The target was a phosphoribosyltransferase domain-containing protein from Acaryochloris.

Target sequence: MLPLLAWGHYQGPLKQLLGRLKYDQQAQVARLLGQLLGVTWLETQSHHRQPIVVPIPLHKVRQRERGYNQSALIANSFCQFTGLNVMLNGLVRVRATAAQFSLSPQDRLTNVSEAFRVGPELAQKSRGSKIVLLDDIYTTGATINSAVETLSQAGFQVVEIVVVAKA

Starting nanobody, numbered sequentially along the chain like the target: EVQLVESGGGLVQAGGSLRLSCVASGIRLSFSLLAWYRQPPGNERDWVATIMGSLTFYADSVKGRFTVSRDNAKNTLYLQMNSLEPEDTATYYCWDARSNIWGQGTLVTVSS

Backbone model:
């Protein structure tokens, strides 16, 4: 199991708060959450030398369900604060299907809409490069597991998962 | 250990004002997401206001009447409540997002 760093808990009060933000407030909040997550990162003792931070690409189904998905803004703010390198397009989604949001949790784990490929810039980096995956919310881990598999098959080493909140 | 202690609640007439305080220990307020919630009698706890860095956010029902602020030197979160209405009657709680810790609450009663 990969190490998971979470700033907070995504249940009850935090979920309620984030669901009430208006769209224009979401970008400001994302930048501040990136800074808070950066403080958490710097406070921990478990650091890997010079990893590349890669955010999970936007998931339109999750954004529609929650009204909030600003992982790229969070990743950029996190990396500006910590000094780590970011590749905002290090992973890209292969495709998403409109039917995914009606699937059961078990069916979502097998759905091809969680498929990724390595973006062109990251593909040019040396094999064995260390990756930190970043997402806004960790729930079942299905999306993260798919991303880890994609990066591993491409020769990269995912060393840590970083999320704003864990369910 | 994170602890949050609310105070400043009481009985006030409609149209009046109160200032609630939440004294924190075990966290640094300047690097926190902090919020006020309230629980009206017989109802669920509901969000009131949030302070995060230099940003403040308010529920529509309290916007323009309530102001959240903090004093980092005293490690204290405040809620200034003006133009109070009977519907504002509730137990008010402060909450720290990172730790998911609540205070014990302070009762505000607004009489008509």
């Amino acid at each position: 199991m990969l190490p998971l760093l979470a700033w907070g808990h995504y249940q009850g009060p935090l979920k309620q708060l984030l669901g009430r933000l208006k769209y224009d407030q979401q970008a400001q909040v994302a930048r501040l959450l990136g800074q808070l997550l950066g403080v958490t990162w710097l406070e921990t003792q478990s650091h890997h030398r010079q990893p590349i931070v890669v955010p999970i690409p936007l998931h339109k189904v999750r954004q529609r369900e929650r009204g909030y998905n600003q992982s790229a803004l969070i990743a950029n703010s996190f990396c500006q604060f910590t000094g780590l390198n970011v590749m905002l397009n290090g992973l890209v989604r292969v495709r998403a299907t409109a039917a995914q949001f009606s699937l059961s949790p078990q069916d979502r784990l097998t759905n091809v809409s969680e498929a990724f490929r390595v973006g062109p810039e990251l593909a040019q980096k040396s094999r064995g490069s260390k990756i930190v995956l970043l997402d806004d919310i960790y729930t079942t881990g299905a999306t993260i597991n798919s991303a880890v598999e994609t990066l591993s098959q491409a020769g990269f080493q995912v060393v840590e998962i970083v999320v704003v909140a864990k369910a | 250990e994170v602890q949050l202690v609310e105070s400043g609640g009481g009985l006030v007439q409609a149209g009046g004002s109160l200032r609630l305080s939440c004294v924190a220990s075990g966290i640094r307020l300047s690097f926190s997401l902090l919020a006020w919630y309230r629980q009206p009698p017989g109802n669920e706890r509901d969000w009131v206001a949030t302070i995060m860095g230099s940003l403040t956010f308010y529920a529509d029902s309290v916007k323009g009447r309530f102001t959240v602020s903090r004093d980092n030197a005293k490690n204290t979160l405040y809620l200034q409540m003006n133009s109070l209405e009977p519907e504002d009657t509730a137990t008010y709680y402060c909450w720290d997002a990172r730790s998911n810790i609540w205070g014990q609450g302070t009762l505000v009663t607004v009489s008509s």

Every structure and binding effect described here was predicted by computation rather than measured.

With F31I/T50I/A97Y introduced in the first round, the predicted affinity of the binder fell. In CDR3, Tyr97 kept alanine's contact with target Trp7, reached Gly8 and Leu14, and hydrogen-bonded to the His9 backbone. Binder residue 31 moved from target Val39 to Leu36, and residue 50 from Leu17 to Pro13. The repositioned nanobody lost the hydrogen bond from its Tyr37 to the target's Pro13 backbone and the salt bridge from its Asp46 to Arg20, which may have outweighed the gains. The starting design remained the reference.

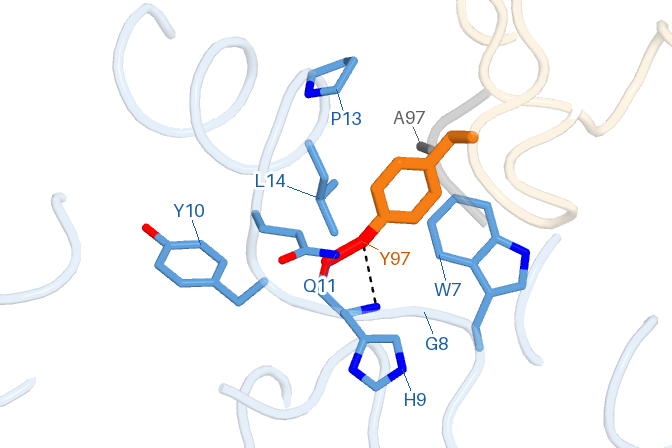
A97Y beside target Trp7, Gly8, His9 and Leu14, with the old side chain gray, the new one orange and target residues blue. These views use one predicted model apiece and draw its polar contacts as dashes; a bond that most other predictions lack is treated as absent in the text.

Owing to M52I/A97G, the modelled complex strengthened in round 2. In CDR2, Met52 had lain against the target's helical Val29, Leu32 and Leu33, whereas the stiffer, branched Ile52 met Leu32, Leu33 and Leu36. Binder Gly97 merely grazed the target loop from Trp7 to His9. A better hydrophobic fit or more room beside that loop could have accounted for the gain. Both substitutions entered the reference.

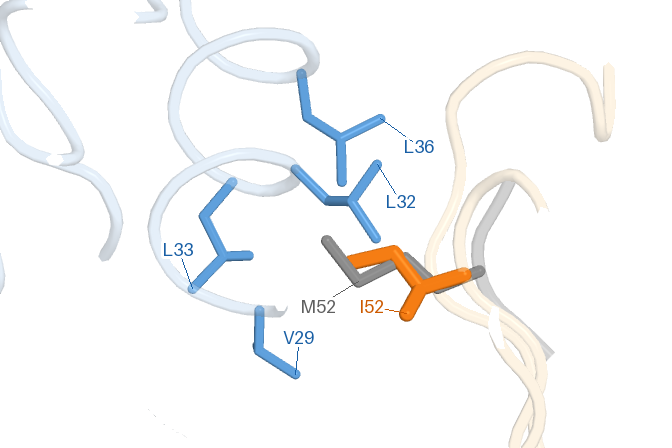
M52I among target Val29, Leu32, Leu33 and Leu36.

After W95H in round 3, the predicted affinity was far lower. The indole of CDR3 Trp95 had covered target Pro13 and Leu14, but the smaller, more polar histidine reached only Pro13. Binder Leu33 and Ala35 gained contacts there, while Tyr37 lost its hydrogen bond. This patch apparently needed the broad nonpolar ring, and tryptophan was retained.

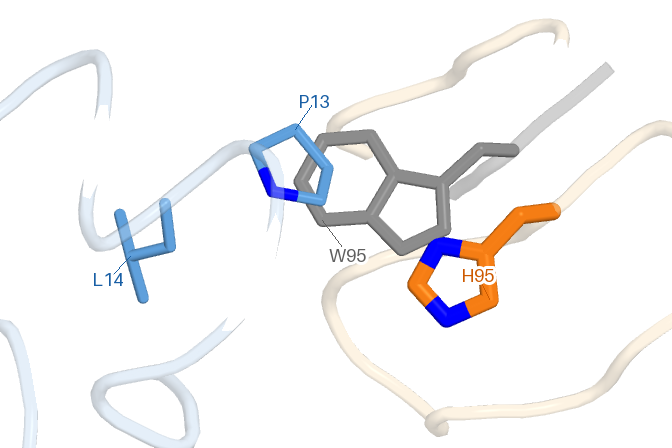
W95H beside target Pro13 and Leu14.

Edited by F31G/S32P/R98S in round 4, the binder was expected to bind much less strongly, and it could not be placed reliably on the target. In the reference, CDR1 Phe31 rested on target Val39 and Ser32 brushed Leu36, while CDR3 Arg98 lay against Trp7, hydrogen-bonded to Thr40 and paired with Glu43. Removing two large side chains and constraining CDR1 with proline could each have contributed. None was kept.

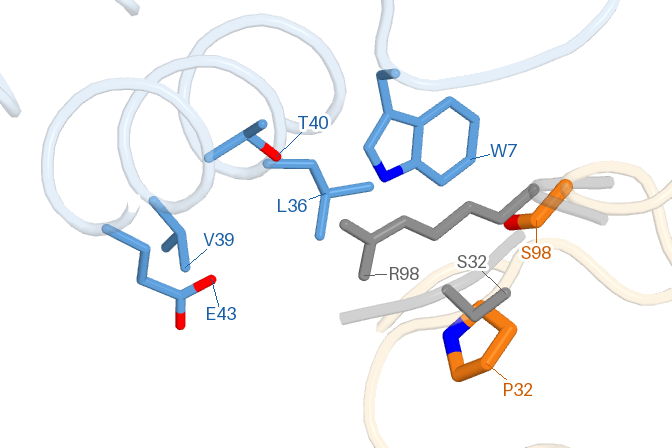
R98S and S32P with target Trp7, Leu36, Val39, Thr40 and Glu43.

Round 5 predicted that L55I/R98M/N100H would severely compromise binding, so it was discarded. Binder Met98 touched target Val39 but could not reproduce arginine's polar bonds to Thr40 and Glu43. His100 bonded to the target's Trp7 backbone, where Asn100 had bonded to Gln11, and CDR2 Ile55 left Leu32 for Gln25 and Val29 while staying on Gln28. The nanobody settled differently, again without the Tyr37 hydrogen bond, and no single substitution could be blamed.

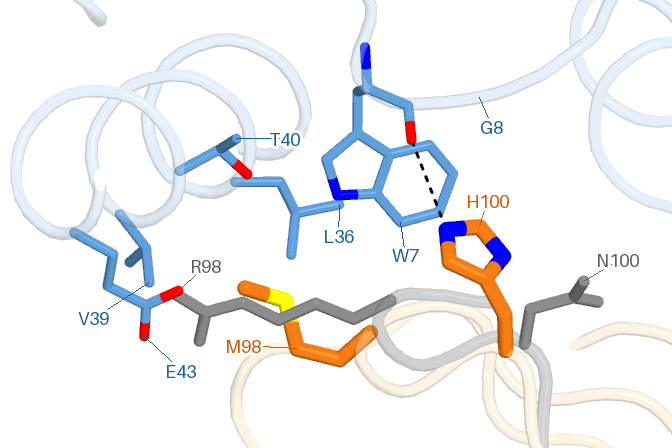
R98M and N100H near target Trp7, Val39, Thr40 and Glu43, with the old binder laid onto the new pose.

The outcome of N100F alone, in round 6, was a large predicted loss of binding. The CDR3 phenyl ring lay against target Gly8 and His9 but could not replace asparagine's hydrogen bond to Gln11. Binder Tyr37 also lost its bond to Pro13, and Thr50 its contact with Leu17, suggesting that bulk here disturbed the wider interface. Asn100 stayed.

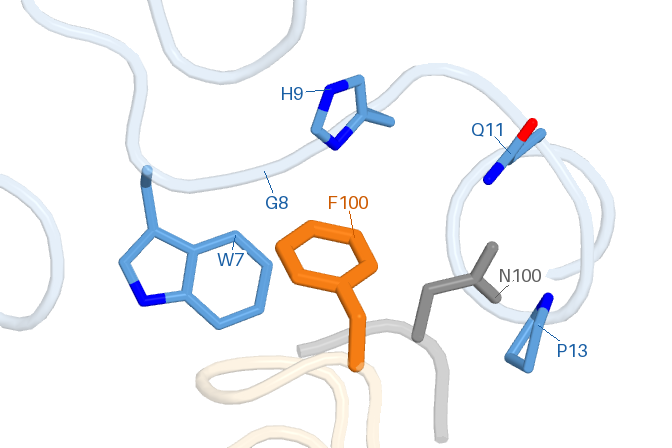
N100F beside target Gly8, His9 and Gln11.

With I52L introduced in round 7, the computed affinity fell. Leucine still met target Leu32 and Leu36 but exchanged Leu33 for Val29. Because the two side chains are isomers, the preference for isoleucine, which was retained, probably reflected shape more than hydrophobicity.

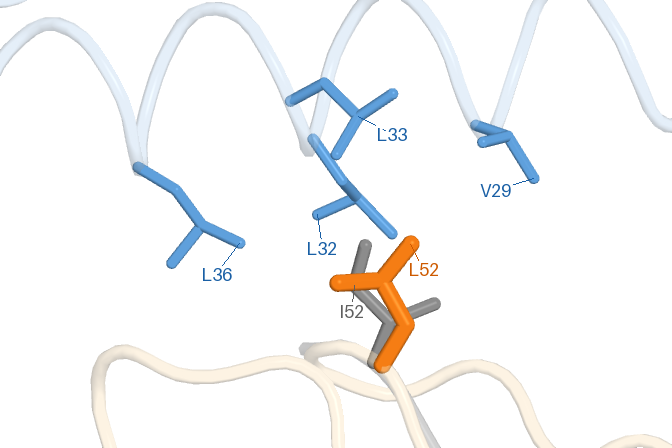
I52L among target Val29, Leu32, Leu33 and Leu36.

Owing to F31P/N100R, the modelled complex weakened sharply in round 8. Binder Pro31 touched target Leu36 instead of Val39, and Arg100 traded the Gln11 bond for one to the Trp7 backbone. As the nanobody moved, its Tyr37 bond and the contact of its Ile52 with target Leu33 disappeared. The pair was dropped, in keeping with the other larger residues at position 100, although the proline may have shared responsibility.

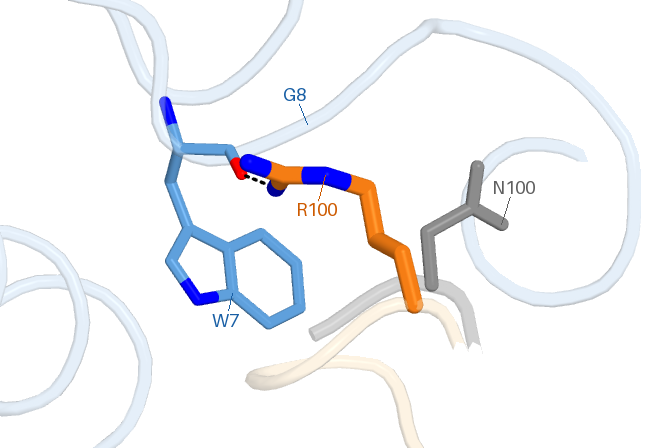
N100R near target Trp7 and Gly8, with the old binder laid onto the new pose.

After S32N/L33Y in round 9, the predicted affinity was much lower, and no dependable binding arrangement emerged. In the reference's CDR1, Ser32 had only skimmed target Leu36, whereas Leu33 sat against Trp7 and Leu17. A tyrosine may have been too large for that nonpolar space, but it was not tested alone. The reference stood.

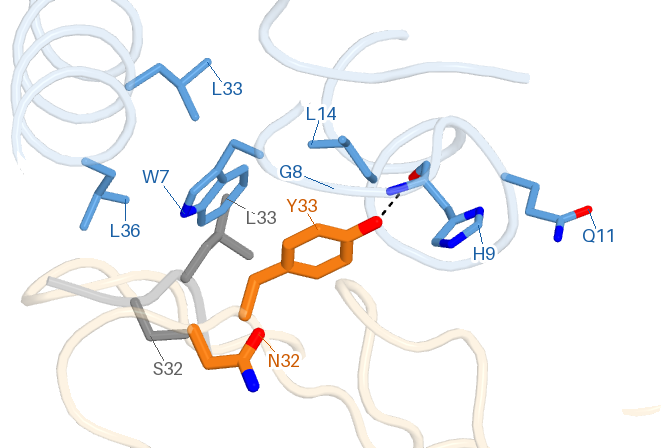
L33Y and S32N with target Trp7, Leu14, Leu33 and Leu36.

When edited by I52V in round 10, the binder was predicted to bind far less strongly. Valine kept isoleucine's branching but, being a carbon shorter, lost target Leu33 and made only glancing contact with Leu17, Leu32 and Leu36. It seemed too short to fill the site and was rejected.

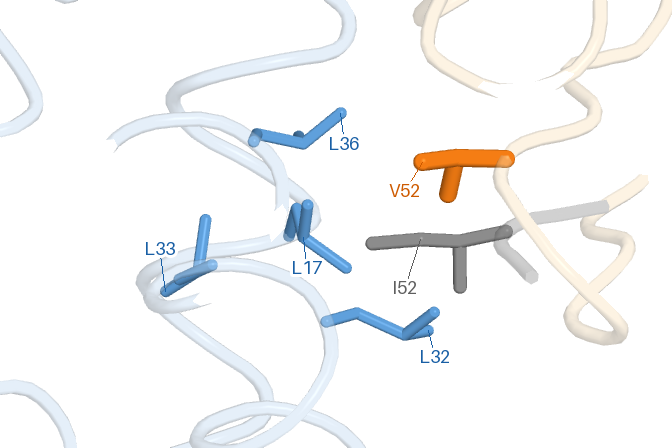
I52V among target Leu17, Leu32, Leu33 and Leu36.

Round 11 indicated that F57L would probably improve binding. In CDR2, Phe57 had touched target Leu21, Gln25 and Val29, while the smaller leucine touched only Gln25. Elsewhere, binder Arg28 gained a salt bridge to target Glu43. The local contacts did not explain the improvement, though less bulk may have let the nanobody seat more comfortably. Leu57 joined the reference.

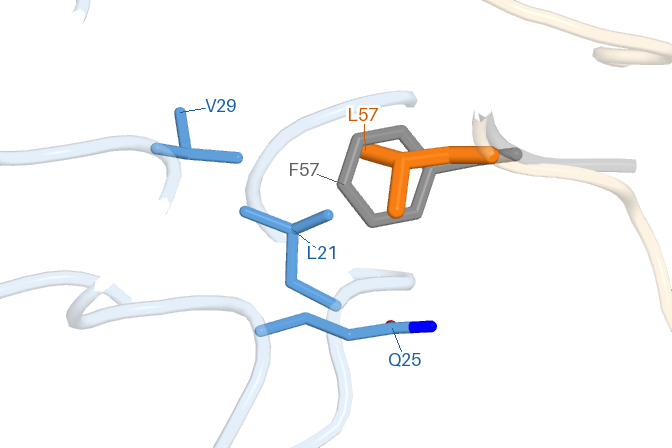
F57L beside target Leu21, Gln25 and Val29.

The outcome of R28N/S54D/R98K in round 12 was a predicted gain in binding. Binder Lys98 preserved arginine's contact with target Trp7 and its hydrogen bond to Thr40. Neither it nor CDR1 Asn28 kept a salt bridge to Glu43, and CDR2 residue 54 had no persistent partner before or after. The contacts left the gain unexplained, but suggested that pairing with Glu43 was dispensable. All three substitutions were carried forward.

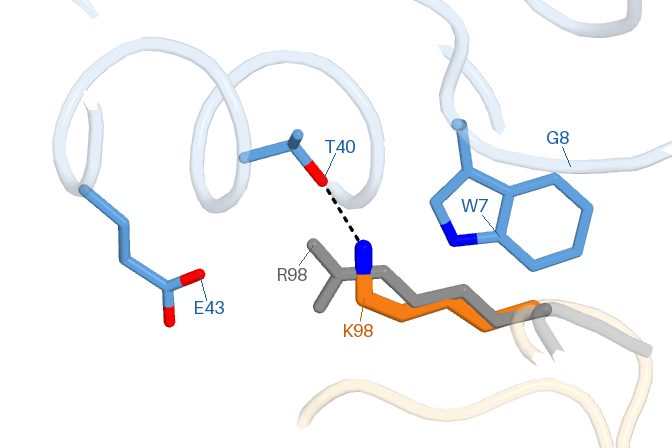
R98K with target Trp7, Thr40 and Glu43.

With G97N introduced in round 13, the predicted affinity fell steeply. Where glycine had only skirted target Trp7 and Gly8, asparagine hydrogen-bonded to the backbone of His9 and Gln11 and touched Leu14. The nanobody was displaced, losing its Tyr37 hydrogen bond, its Asp46 salt bridge and the contact of its Phe31 with target Phe81. As with Tyr97, new local bonds seemed to come at the expense of the overall fit, and glycine was kept.

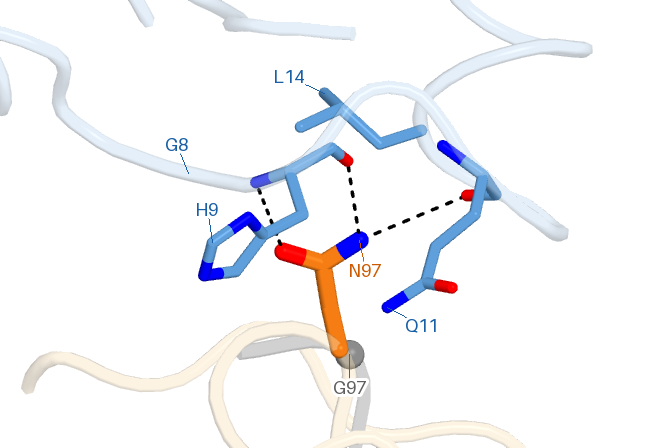
G97N near target His9, Gln11 and Leu14, with the old binder laid onto the new pose.

Owing to I52Y, the modelled complex weakened greatly in round 14. Tyrosine met target Leu32 and Leu36 but not Leu33. Binder Asn100 regained a bond to Gln11, but Phe31 left Phe81 and Lys98 lost its bond to Thr40. The large, polar-tipped ring presumably fitted the leucine cluster poorly, and the reference was unchanged.

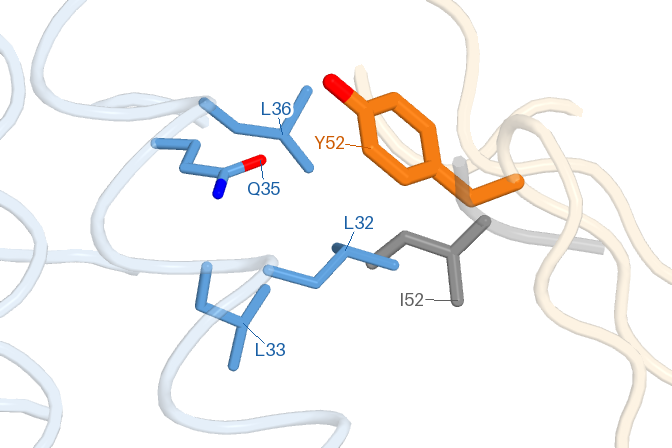
I52Y beside target Leu32, Leu33, Gln35 and Leu36.

After I52Y/K98D in round 15, the predicted affinity was again far below that of the reference, with no trustworthy model of the complex. Besides the unfavorable tyrosine, the binder now had a short acid in place of the lysine that had reached target Trp7 and Thr40. Repulsion from nearby Glu43 was a plausible further cost. Neither substitution was adopted.

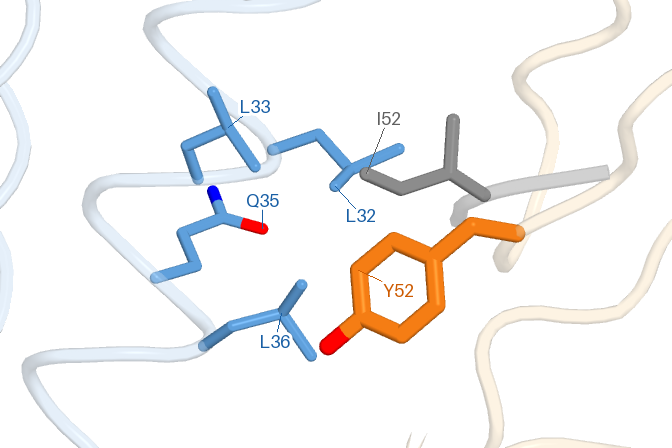
I52Y with target Leu32, Leu33, Gln35 and Leu36.

Edited by L57F/G97A/K98R in round 16, the binder was expected to bind much less strongly. These reversions to starting residues brought back contacts: Phe57 with target Leu21 and Val29, Ala97 with Trp7, and Arg98 with Glu43. Binder Asp60, however, lost a salt bridge to target Lys22, although an unfavorable approach of binder Lys63 to that residue also vanished. The result agreed with the earlier gains without isolating any position, and the reference was retained.

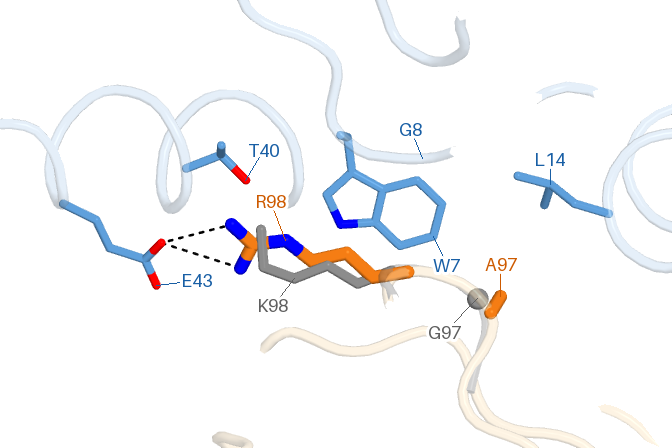
K98R and G97A with target Trp7, Gly8, Thr40 and Glu43.

Round 17 predicted that I52Q/L57E would badly compromise binding, and it yielded no credible docking arrangement. Binder Ile52 had rested among target leucines and Leu57 against Gln25. Placing an amide and a charge at these sites probably carried a desolvation penalty, though their effects could not be separated.

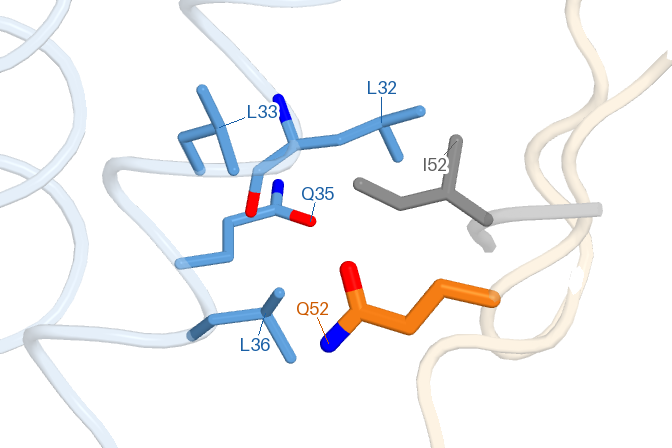
I52Q with target Leu32, Leu33, Gln35 and Leu36.

The best design was therefore the reference from round 12, carrying R28N/M52I/S54D/F57L/A97G/R98K. It was predicted to bind far better than the starting nanobody, with a confidently modelled interface.

Final sequence: EVQLVESGGGLVQAGGSLRLSCVASGINLSFSLLAWYRQPPGNERDWVATIIGDLTLYADSVKGRFTVSRDNAKNTLYLQMNSLEPEDTATYYCWDGKSNIWGQGTLVTVSS

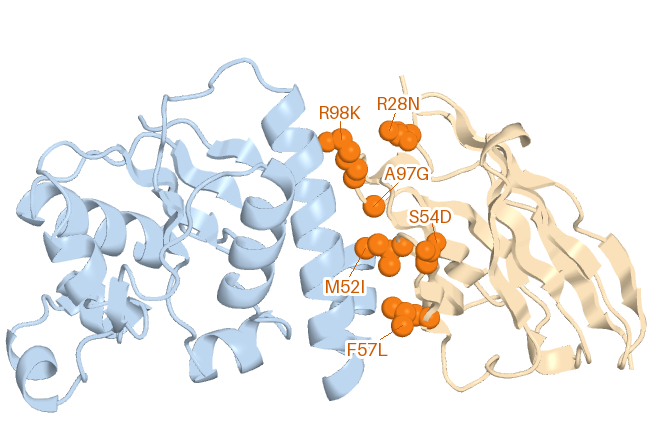
The whole final complex, with the target pale blue, the binder pale orange and side chains that differ from the start as orange spheres.

The predictions favored a closely fitted, largely nonpolar surface against this target's helices. Binder position 52 was best served by isoleucine against target Leu32, Leu33 and Leu36, and position 95 by tryptophan over Pro13 and Leu14. Leucine was preferred to phenylalanine at 57. Binder Phe31 on Val39 and Phe81, Leu33 on Trp7, Thr50 on Leu17 and Leu55 on Gln28 and Leu32 added support, though none was varied alone. Beside the target's Trp7 loop, the better designs had glycine at 97, asparagine at 100, and a long basic residue at 98 that reached Thr40.

The nanobody framework also carried the interface, with Trp47 against target Leu17 and Arg20, Asp46 paired with Arg20, and Tyr37 bonded to the Pro13 backbone, a bond that many weaker models lost. The predictions argued against shorter, aromatic or polar replacements at 52, larger side chains at 97 and 100, and new local contacts gained by pulling the framework away from these partners.